# Fitting a nanobody to an acyl carrier protein

A surface that mixes hydrophobic side chains with charged ones poses a chemical problem: a binder must cover the greasy patches without stripping water from polar groups and leaving them unpartnered. This site on an acyl carrier protein from Chloroflexota is such a surface, with methionines, a phenylalanine and an isoleucine lying among serines and acidic residues.

Target sequence: MNGASILETTDTQITDKVRDVLAATFNVDASEVSPELEFGDLPQWDSMGHMDVMMALEESFGFEINAETISDLTSIALIVEHVNRKK

Starting nanobody (VHH): QVQLQESGGGLVQAGGSLRLSCAVSGSIFRIYAMDWYRQAPGKQRELVASLLLRGAPYYADSVKGRFTITRDNAKNTVYLQMNSLKPEDTAVYYCHALVRLSPSLRYPSEYWGQGTQVTVSS

Predicted structure:
């Protein structure tokens, strides 16, 4: 952690971490993973890619993979919202 | 043991409609996704529509407003209603499912149907 003067907001930090997880999962550069990205916006984010993302997010953030999260967490914004609610 | 059976393909005039069906059979714990892909000659397979559990349907831009995916959970069957068909929709359509085989297996197994030909004549 750098000192307090250059800390991003909690939402910005979480969004950037989520983008990095997806970029790594899809094997693409983070610049291809916009904060507005949704299921199907990349060919890699299909149903199988979605399951890979859910597993990677569980590893990175520790949230539960279940019917609710699989069904509902279909955009970066929704994933970030979920991570914030579980804090 | 899990099998996907597609039906409903065929030859249709441009502007016409077809309804594809895909039934999933076998011993399963839960279906995480039911999807339709298509592959035209000389092209790569592409996702056409997807249903993740209880989520809202996804559609490729090329079919939005014309195709509708629905699911009958009691029958483990997914449907693709294809309206306003164009010659560009000509392809083999594949049913795809992500199936959790047992409660002890977190990662789903993927299963494909054999495909059904859709041909849209001008």

All structures and effects on binding described here are computed, not measured. Residues are numbered sequentially along each chain, without an antibody numbering scheme. Mutations are always in the nanobody, and each trial is built on, and compared with, the best design so far.

In the starting model, the nanobody's CDR2 loop covers target Phe39 and reaches Ala67, Ile70 and Ser71. CDR3 lies along the target's helical stretch from Ser47 to Glu58. Nanobody Asp35 in CDR1 and Tyr37 in the framework form hydrogen bonds with target Ser47 and Asp46, respectively.

## The surface around target Phe39 and Ser47

Trial 1 changes Ser50 to His, Leu53 to Trp, Gly55 to Thr and His96 to Asn. Ser50 rests against target Phe39 and Leu53 against target Ala67 and Ile70, while Gly55 and His96 only graze target Ser71 and Ser47, respectively. The combination is predicted to impair binding severely. No reliable bound arrangement emerges. Enlarging three CDR2 residues may crowd the interface, but no single mutation can be blamed.

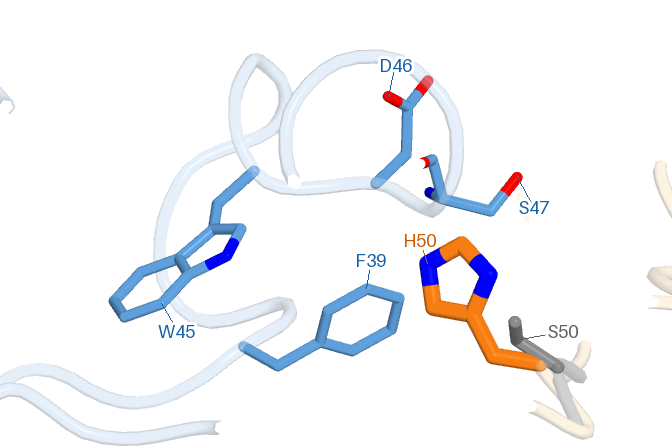
Ser50 to His near target Phe39, Trp45, Asp46 and Ser47, overlaid on the earlier design's pose, with the old side chain gray, the new one orange and the target blue. Here and below, any dashes link polar atoms that lie close in one sampled model; the discussion ignores those that don't recur across predictions.

Trial 2 combines Ser50 to Ile, Gly55 to Phe, Tyr58 to Ala and His96 to Asn. Tyr58 covers target Phe39 and Gly40, and the other three sit as just described. Predicted binding is again greatly impaired, and the nanobody cannot be placed with confidence. Losing the aromatic ring and adding bulk at small positions are both plausible causes.

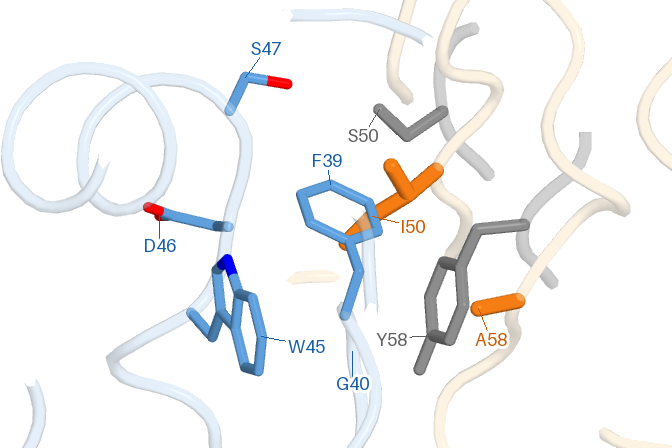
Ser50 to Ile and Tyr58 to Ala, with target Phe39, Gly40, Trp45, Asp46 and Ser47.

In trial 3, the only mutation is Ala33 to Gln, at a CDR1 position that just brushes target Ser47. This is predicted to impair binding sharply, leaving no dependable model of the complex. The likely explanation is that a methyl group fits here and a longer, polar side chain does not. A residue with little contact may still have little room.

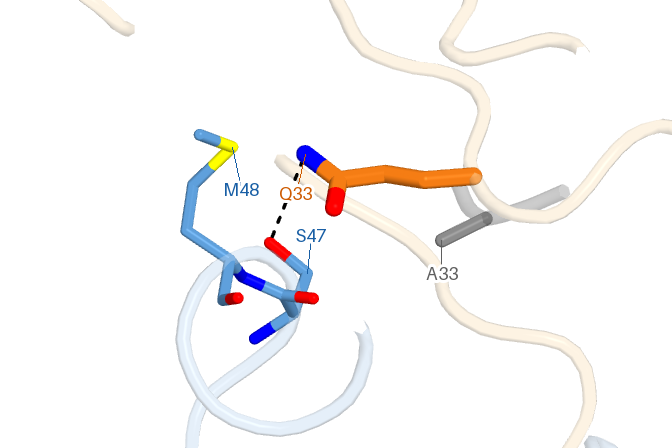
Ala33 to Gln beside target Ser47 and Met48.

Trial 4 changes Leu52 to Ile in CDR2, where the leucine nestles among target Phe39, Ser47 and His50. The mutation is predicted to improve binding and is carried forward. Isoleucine touches the same residues, and nanobody Leu47 in the framework gains a contact with target Phe39. Moving the branch closer to the backbone preserves size and hydrophobicity, so the benefit probably comes from a better match of shape.

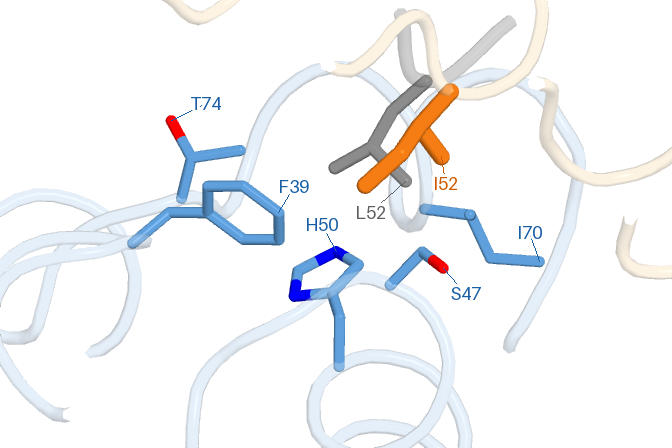
Leu52 to Ile among target Phe39, Ser47, His50, Ile70 and Thr74.

## The interface rim and the patch at target Ser71

Trial 5 changes Leu105 to Gln at a CDR3 position with no persistent target contact. Binding is predicted to be impaired, so leucine stays. Glutamine makes no lasting contact either, although nanobody Tyr32 regains a contact with target Ile70 seen in the starting model. The contacts do not explain the loss.

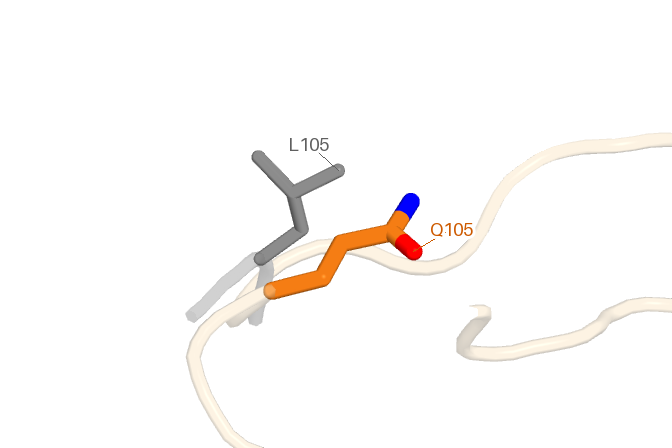
Leu105 to Gln, with no target residue near enough to show.

Trial 6 brings together Tyr32 to Leu, Arg54 to Phe, Gly55 to Ala and Arg100 to Leu. Tyr32 in CDR1 leans on target Met51, Arg54 forms a backbone hydrogen bond to target Ser71, and Gly55 skims that serine. Arg100 in CDR3 has no regular partner. Together the mutations improve predicted binding, and all four enter the best design so far.

Phe54 keeps the backbone hydrogen bond and adds packing against target Ala67 and Ser71, while Ala55 also settles against Ser71. Leu32 still meets target Met51, and Leu100 remains out of steady contact. Fuller coverage of the helix around Ser71 is a reasonable explanation, though the trial does not separate the contributions.

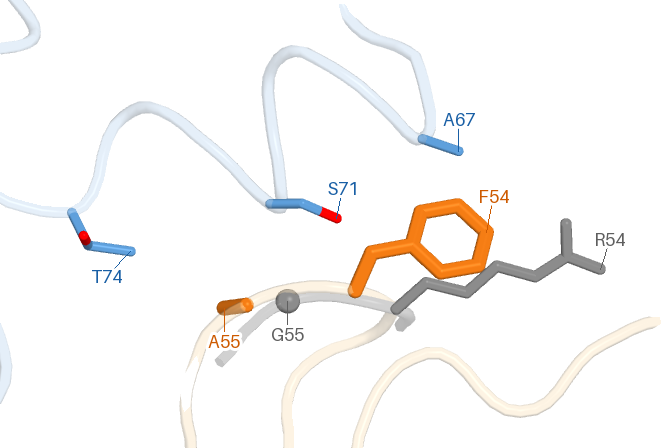
Arg54 to Phe and Gly55 to Ala, with target Ala67, Ser71 and Thr74.

Trial 7 changes Ala55 to Leu, replacing the methyl group that lies against target Ser71. The prediction is a large impairment of binding. Leucine touches both Ser71 and Thr74 of the target, so reaching more residues does not guarantee a better fit. Its bulk may strain the loop or shield these hydroxyl groups from water without offering a hydrogen bond.

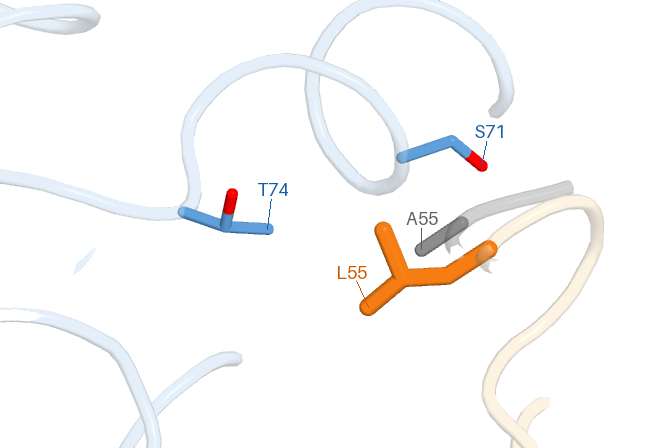
Ala55 to Leu next to target Ser71 and Thr74.

In trial 8, Ser109 to Asp alters a CDR3 residue that does not consistently meet the target. Predicted binding is essentially unchanged, and serine is retained. Aspartate finds no partner either, and its charge presumably stays in water.

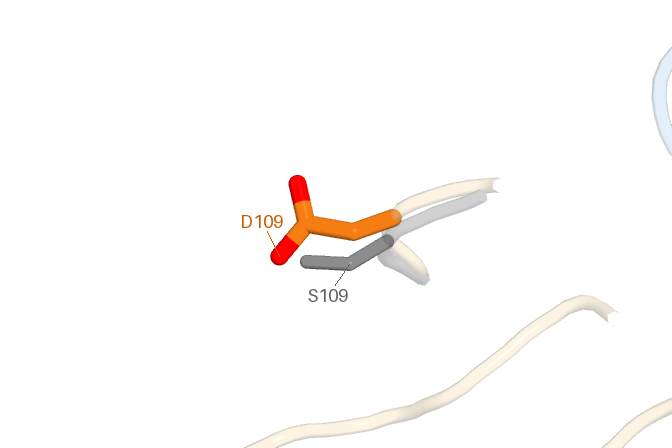
Ser109 to Asp, with no target residue within drawing range.

## The methionine-rich helix and its neighbors

Trial 9 combines Phe54 to Gly, Ala55 to Gly, Tyr107 to Arg and Glu110 to Asp. Phe54 and Ala55 cover the patch at target Ser71. In CDR3, Tyr107 lies against target Met48, Asp52 and Met55 and forms a hydrogen bond with Asp52, while Glu110 touches target Met48. These changes are predicted to impair binding greatly.

Arg107 retains only the contact with target Met55, although Asp110 still reaches Met48. The glycines scarcely meet target Ser71, the backbone hydrogen bond there disappears, and nanobody Leu53 loses target Ile70. Tyrosine probably suits its site by offering a ring to the methionines and a hydroxyl to the aspartate, but a looser CDR2 could also account for the decline.

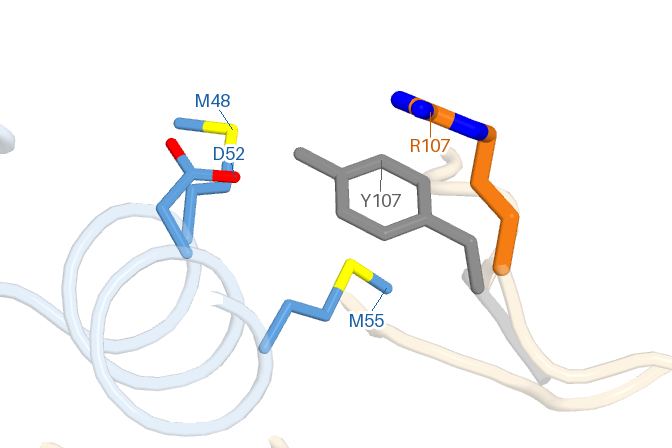
Tyr107 to Arg, with target Met48, Asp52 and Met55.

Trial 10 changes Ala55 to Asp, Tyr58 to Ile, Tyr107 to His and Glu110 to Arg. Ala55 contacts target Ser71, Tyr58 covers target Phe39 and Gly40 with a hydrogen bond to the Gly40 backbone, and the CDR3 pair sits on the helix as before. A severe impairment of binding is predicted, with no trustworthy pose to inspect. Replacing both tyrosines with smaller residues may weaken two patches at once, and the altered charges may add to the cost.

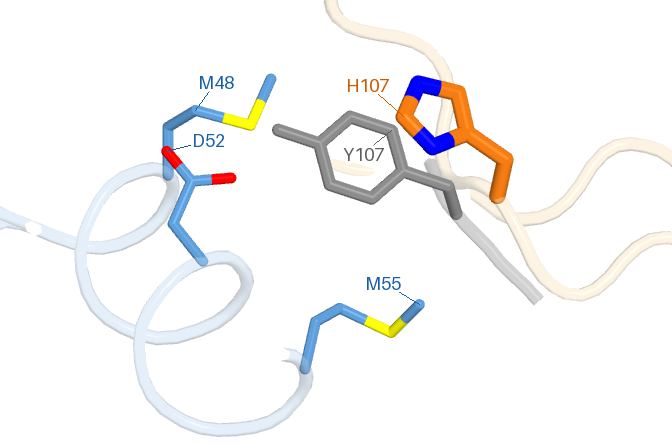
Tyr107 to His, superimposed on the earlier design's pose, with target Met48, Asp52 and Met55.

Trial 11 introduces Ala33 to Arg, Leu53 to Arg, Ala55 to Asn and Arg106 to Ser. The alanines sit by target Ser47 and Ser71, respectively, and Leu53 covers target Ala67 and Ile70. Arg106 lies along target Met55 and forms a salt bridge with Glu58. Modelled binding is heavily impaired, and the position of the nanobody becomes uncertain. Crowding at position 33 would agree with trial 3, though placing a charge on a hydrophobic patch and removing the salt bridge could also matter.

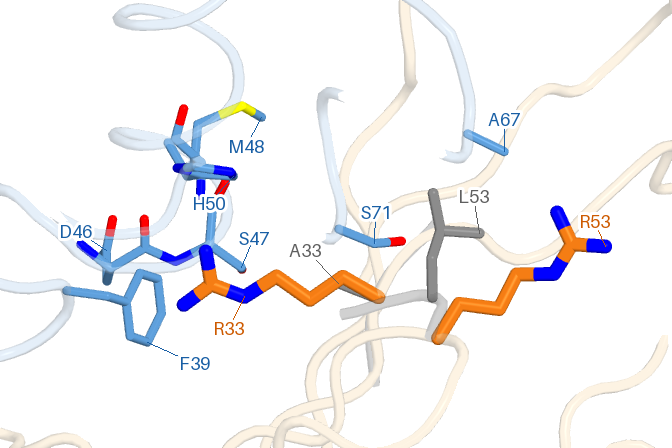
Leu53 to Arg and Ala33 to Arg, overlaid on the earlier design's pose, with target residues including Ser47, Met48, Ala67 and Ser71.

## The CDR2 face and its surroundings

Trial 12 changes Ala56 to Pro at a CDR2 position without a steady target partner. This leaves predicted binding about the same, and alanine stays. Proline makes no stable contact either, and the loop apparently tolerates its restricted backbone without benefiting.

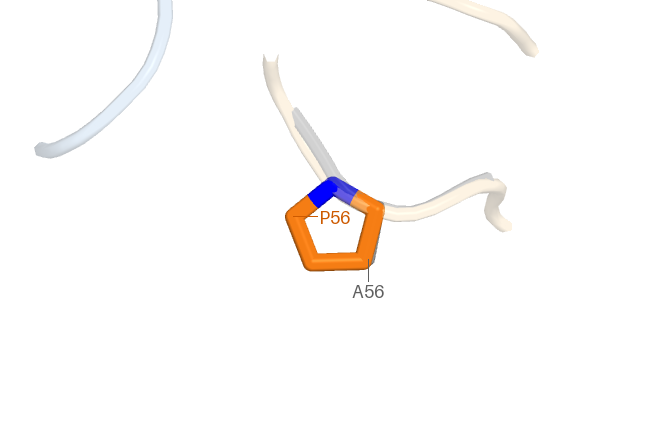
Ala56 to Pro, with no target residue close enough to appear.

In trial 13, Tyr58 to Phe removes the hydroxyl from the residue that covers target Phe39 and Gly40 and bonds to the Gly40 backbone. Little change in binding is predicted, so tyrosine is kept. Phenylalanine loses the hydrogen bond but preserves the packing, which suggests that the ring supplies most of this position's contribution.

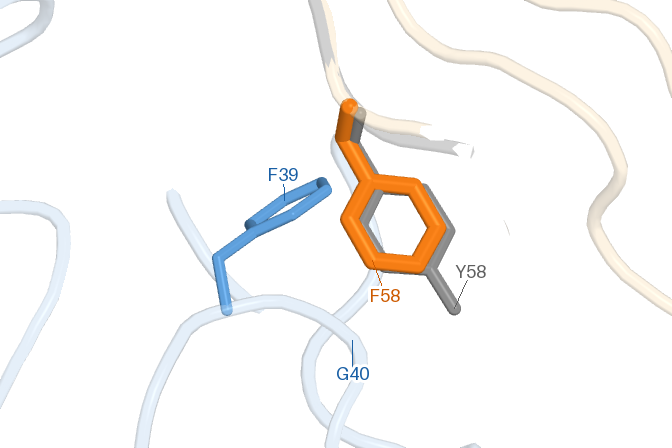
Tyr58 to Phe beside target Phe39 and Gly40.

Trial 14 changes Phe54 to Tyr, adding a hydroxyl to the ring that rests on target Ala67 and Ser71. Computed binding holds roughly level, and the mutation is not adopted. Both the packing and the backbone hydrogen bond persist, so either aromatic residue seems to serve.

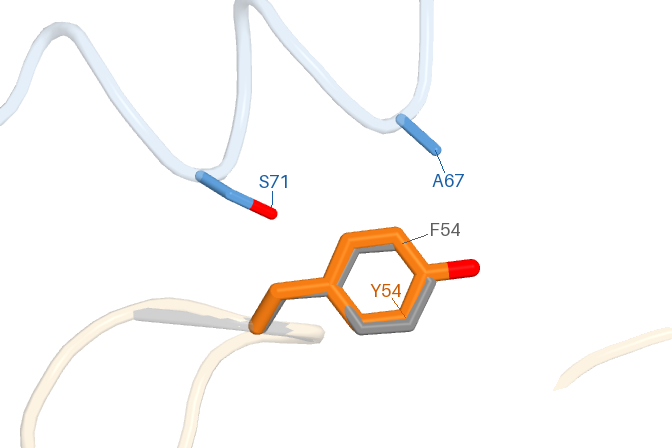
Phe54 to Tyr beside target Ala67 and Ser71.

Trial 15 combines Arg30 to Lys, Leu53 to Pro, Leu98 to Lys and Glu110 to Asp. Arg30 in CDR1 grazes target Ala67, and Leu53 covers Ala67 and Ile70. In CDR3, Leu98 meets target Ser47 and Met48, and Glu110 also touches Met48. The set is predicted to impair binding strongly and yields no convincing complex. Proline may distort CDR2, and lysine may bury a charge where leucine provided a nonpolar surface, but neither effect is isolated.

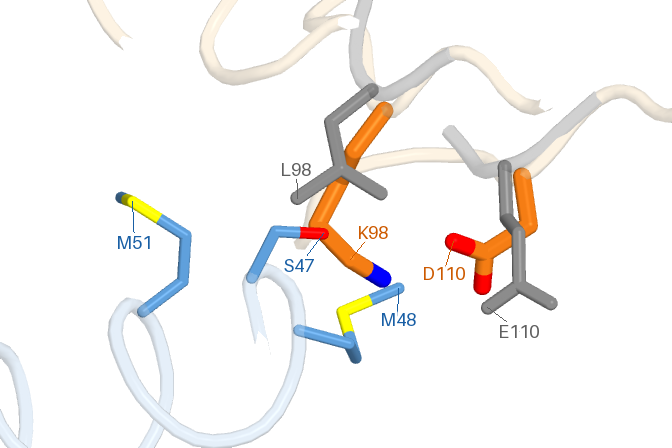
Leu98 to Lys and Glu110 to Asp, placed on the earlier design's pose, with target Ser47, Met48 and Met51.

Trial 16 changes Ala33 to Gln, Ile52 to Leu, Phe54 to Pro and Glu110 to Leu. Ala33 borders target Ser47, Ile52 fits among target Phe39, Ser47 and His50, Phe54 covers target Ala67 and Ser71, and Glu110 meets target Met48. Binding is predicted to be severely impaired, and new contacts cannot be assigned reliably. Gln33 may suffice to explain this, given trial 3. The variant also undoes the gain from trial 4 and removes both the ring and the backbone NH at position 54.

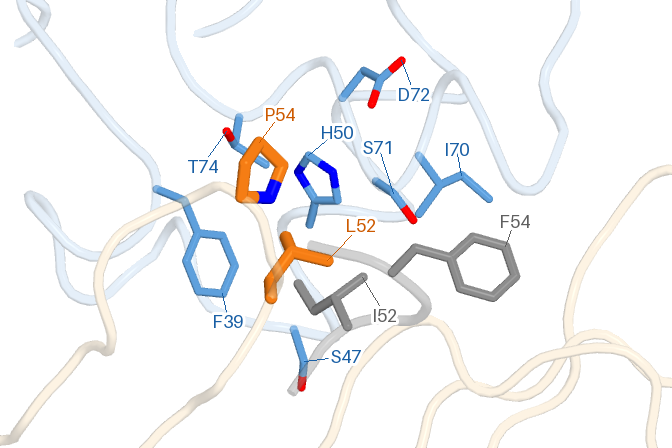
Ile52 to Leu and Phe54 to Pro, with target residues including Phe39, Ser47, His50, Ile70 and Ser71.

## The interface as a whole

The best design overall comes from trial 6 and carries Tyr32 to Leu, Leu52 to Ile, Arg54 to Phe, Gly55 to Ala and Arg100 to Leu. Its interface is modelled with confidence, and its predicted binding is greatly improved over the start.

Final sequence: QVQLQESGGGLVQAGGSLRLSCAVSGSIFRILAMDWYRQAPGKQRELVASLILFAAPYYADSVKGRFTITRDNAKNTVYLQMNSLKPEDTAVYYCHALVLLSPSLRYPSEYWGQGTQVTVSS

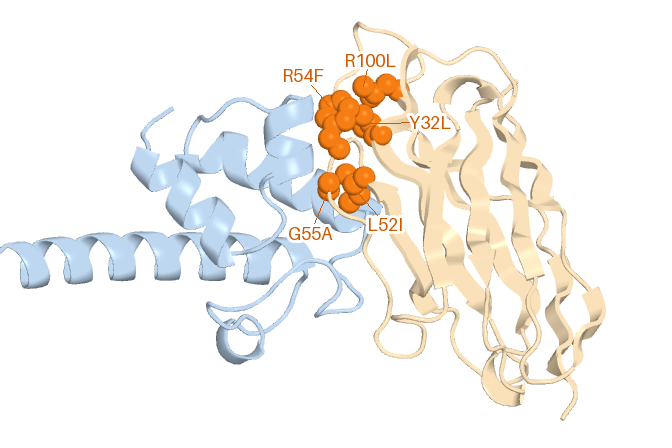
The final complex, with the target pale blue, the nanobody pale orange and side chains that differ from the start shown as orange spheres.

The predictions favor a closely fitted, largely hydrophobic CDR2. Around target Phe39, this means isoleucine over leucine at nanobody position 52 and an aromatic ring at 58. Against target Ala67, Ile70 and Ser71, the favored design offers Leu53, phenylalanine or tyrosine at 54, and a small alanine at 55, although the gain involving 54 and 55 appears only within a group of mutations.

Along the methionine-rich helix, nanobody Leu32, Leu98, Tyr107 and Pro108 supply nonpolar surface. The target's polar groups keep their partners: nanobody Asp35 with Ser47, Tyr37 with Asp46, Tyr107 with Asp52 and Arg106 with Glu58. These roles rest mainly on modelled contacts, since none of these residues is mutated alone.

The clearest changes to avoid are glutamine at 33 and leucine at 55, where small side chains seem necessary, and, less severely, glutamine at 105. Combinations that put charge or proline in place of hydrophobic contact residues also fare poorly. The predictions favor covering this target's greasy patches with side chains of matching size while keeping its neighboring polar groups paired.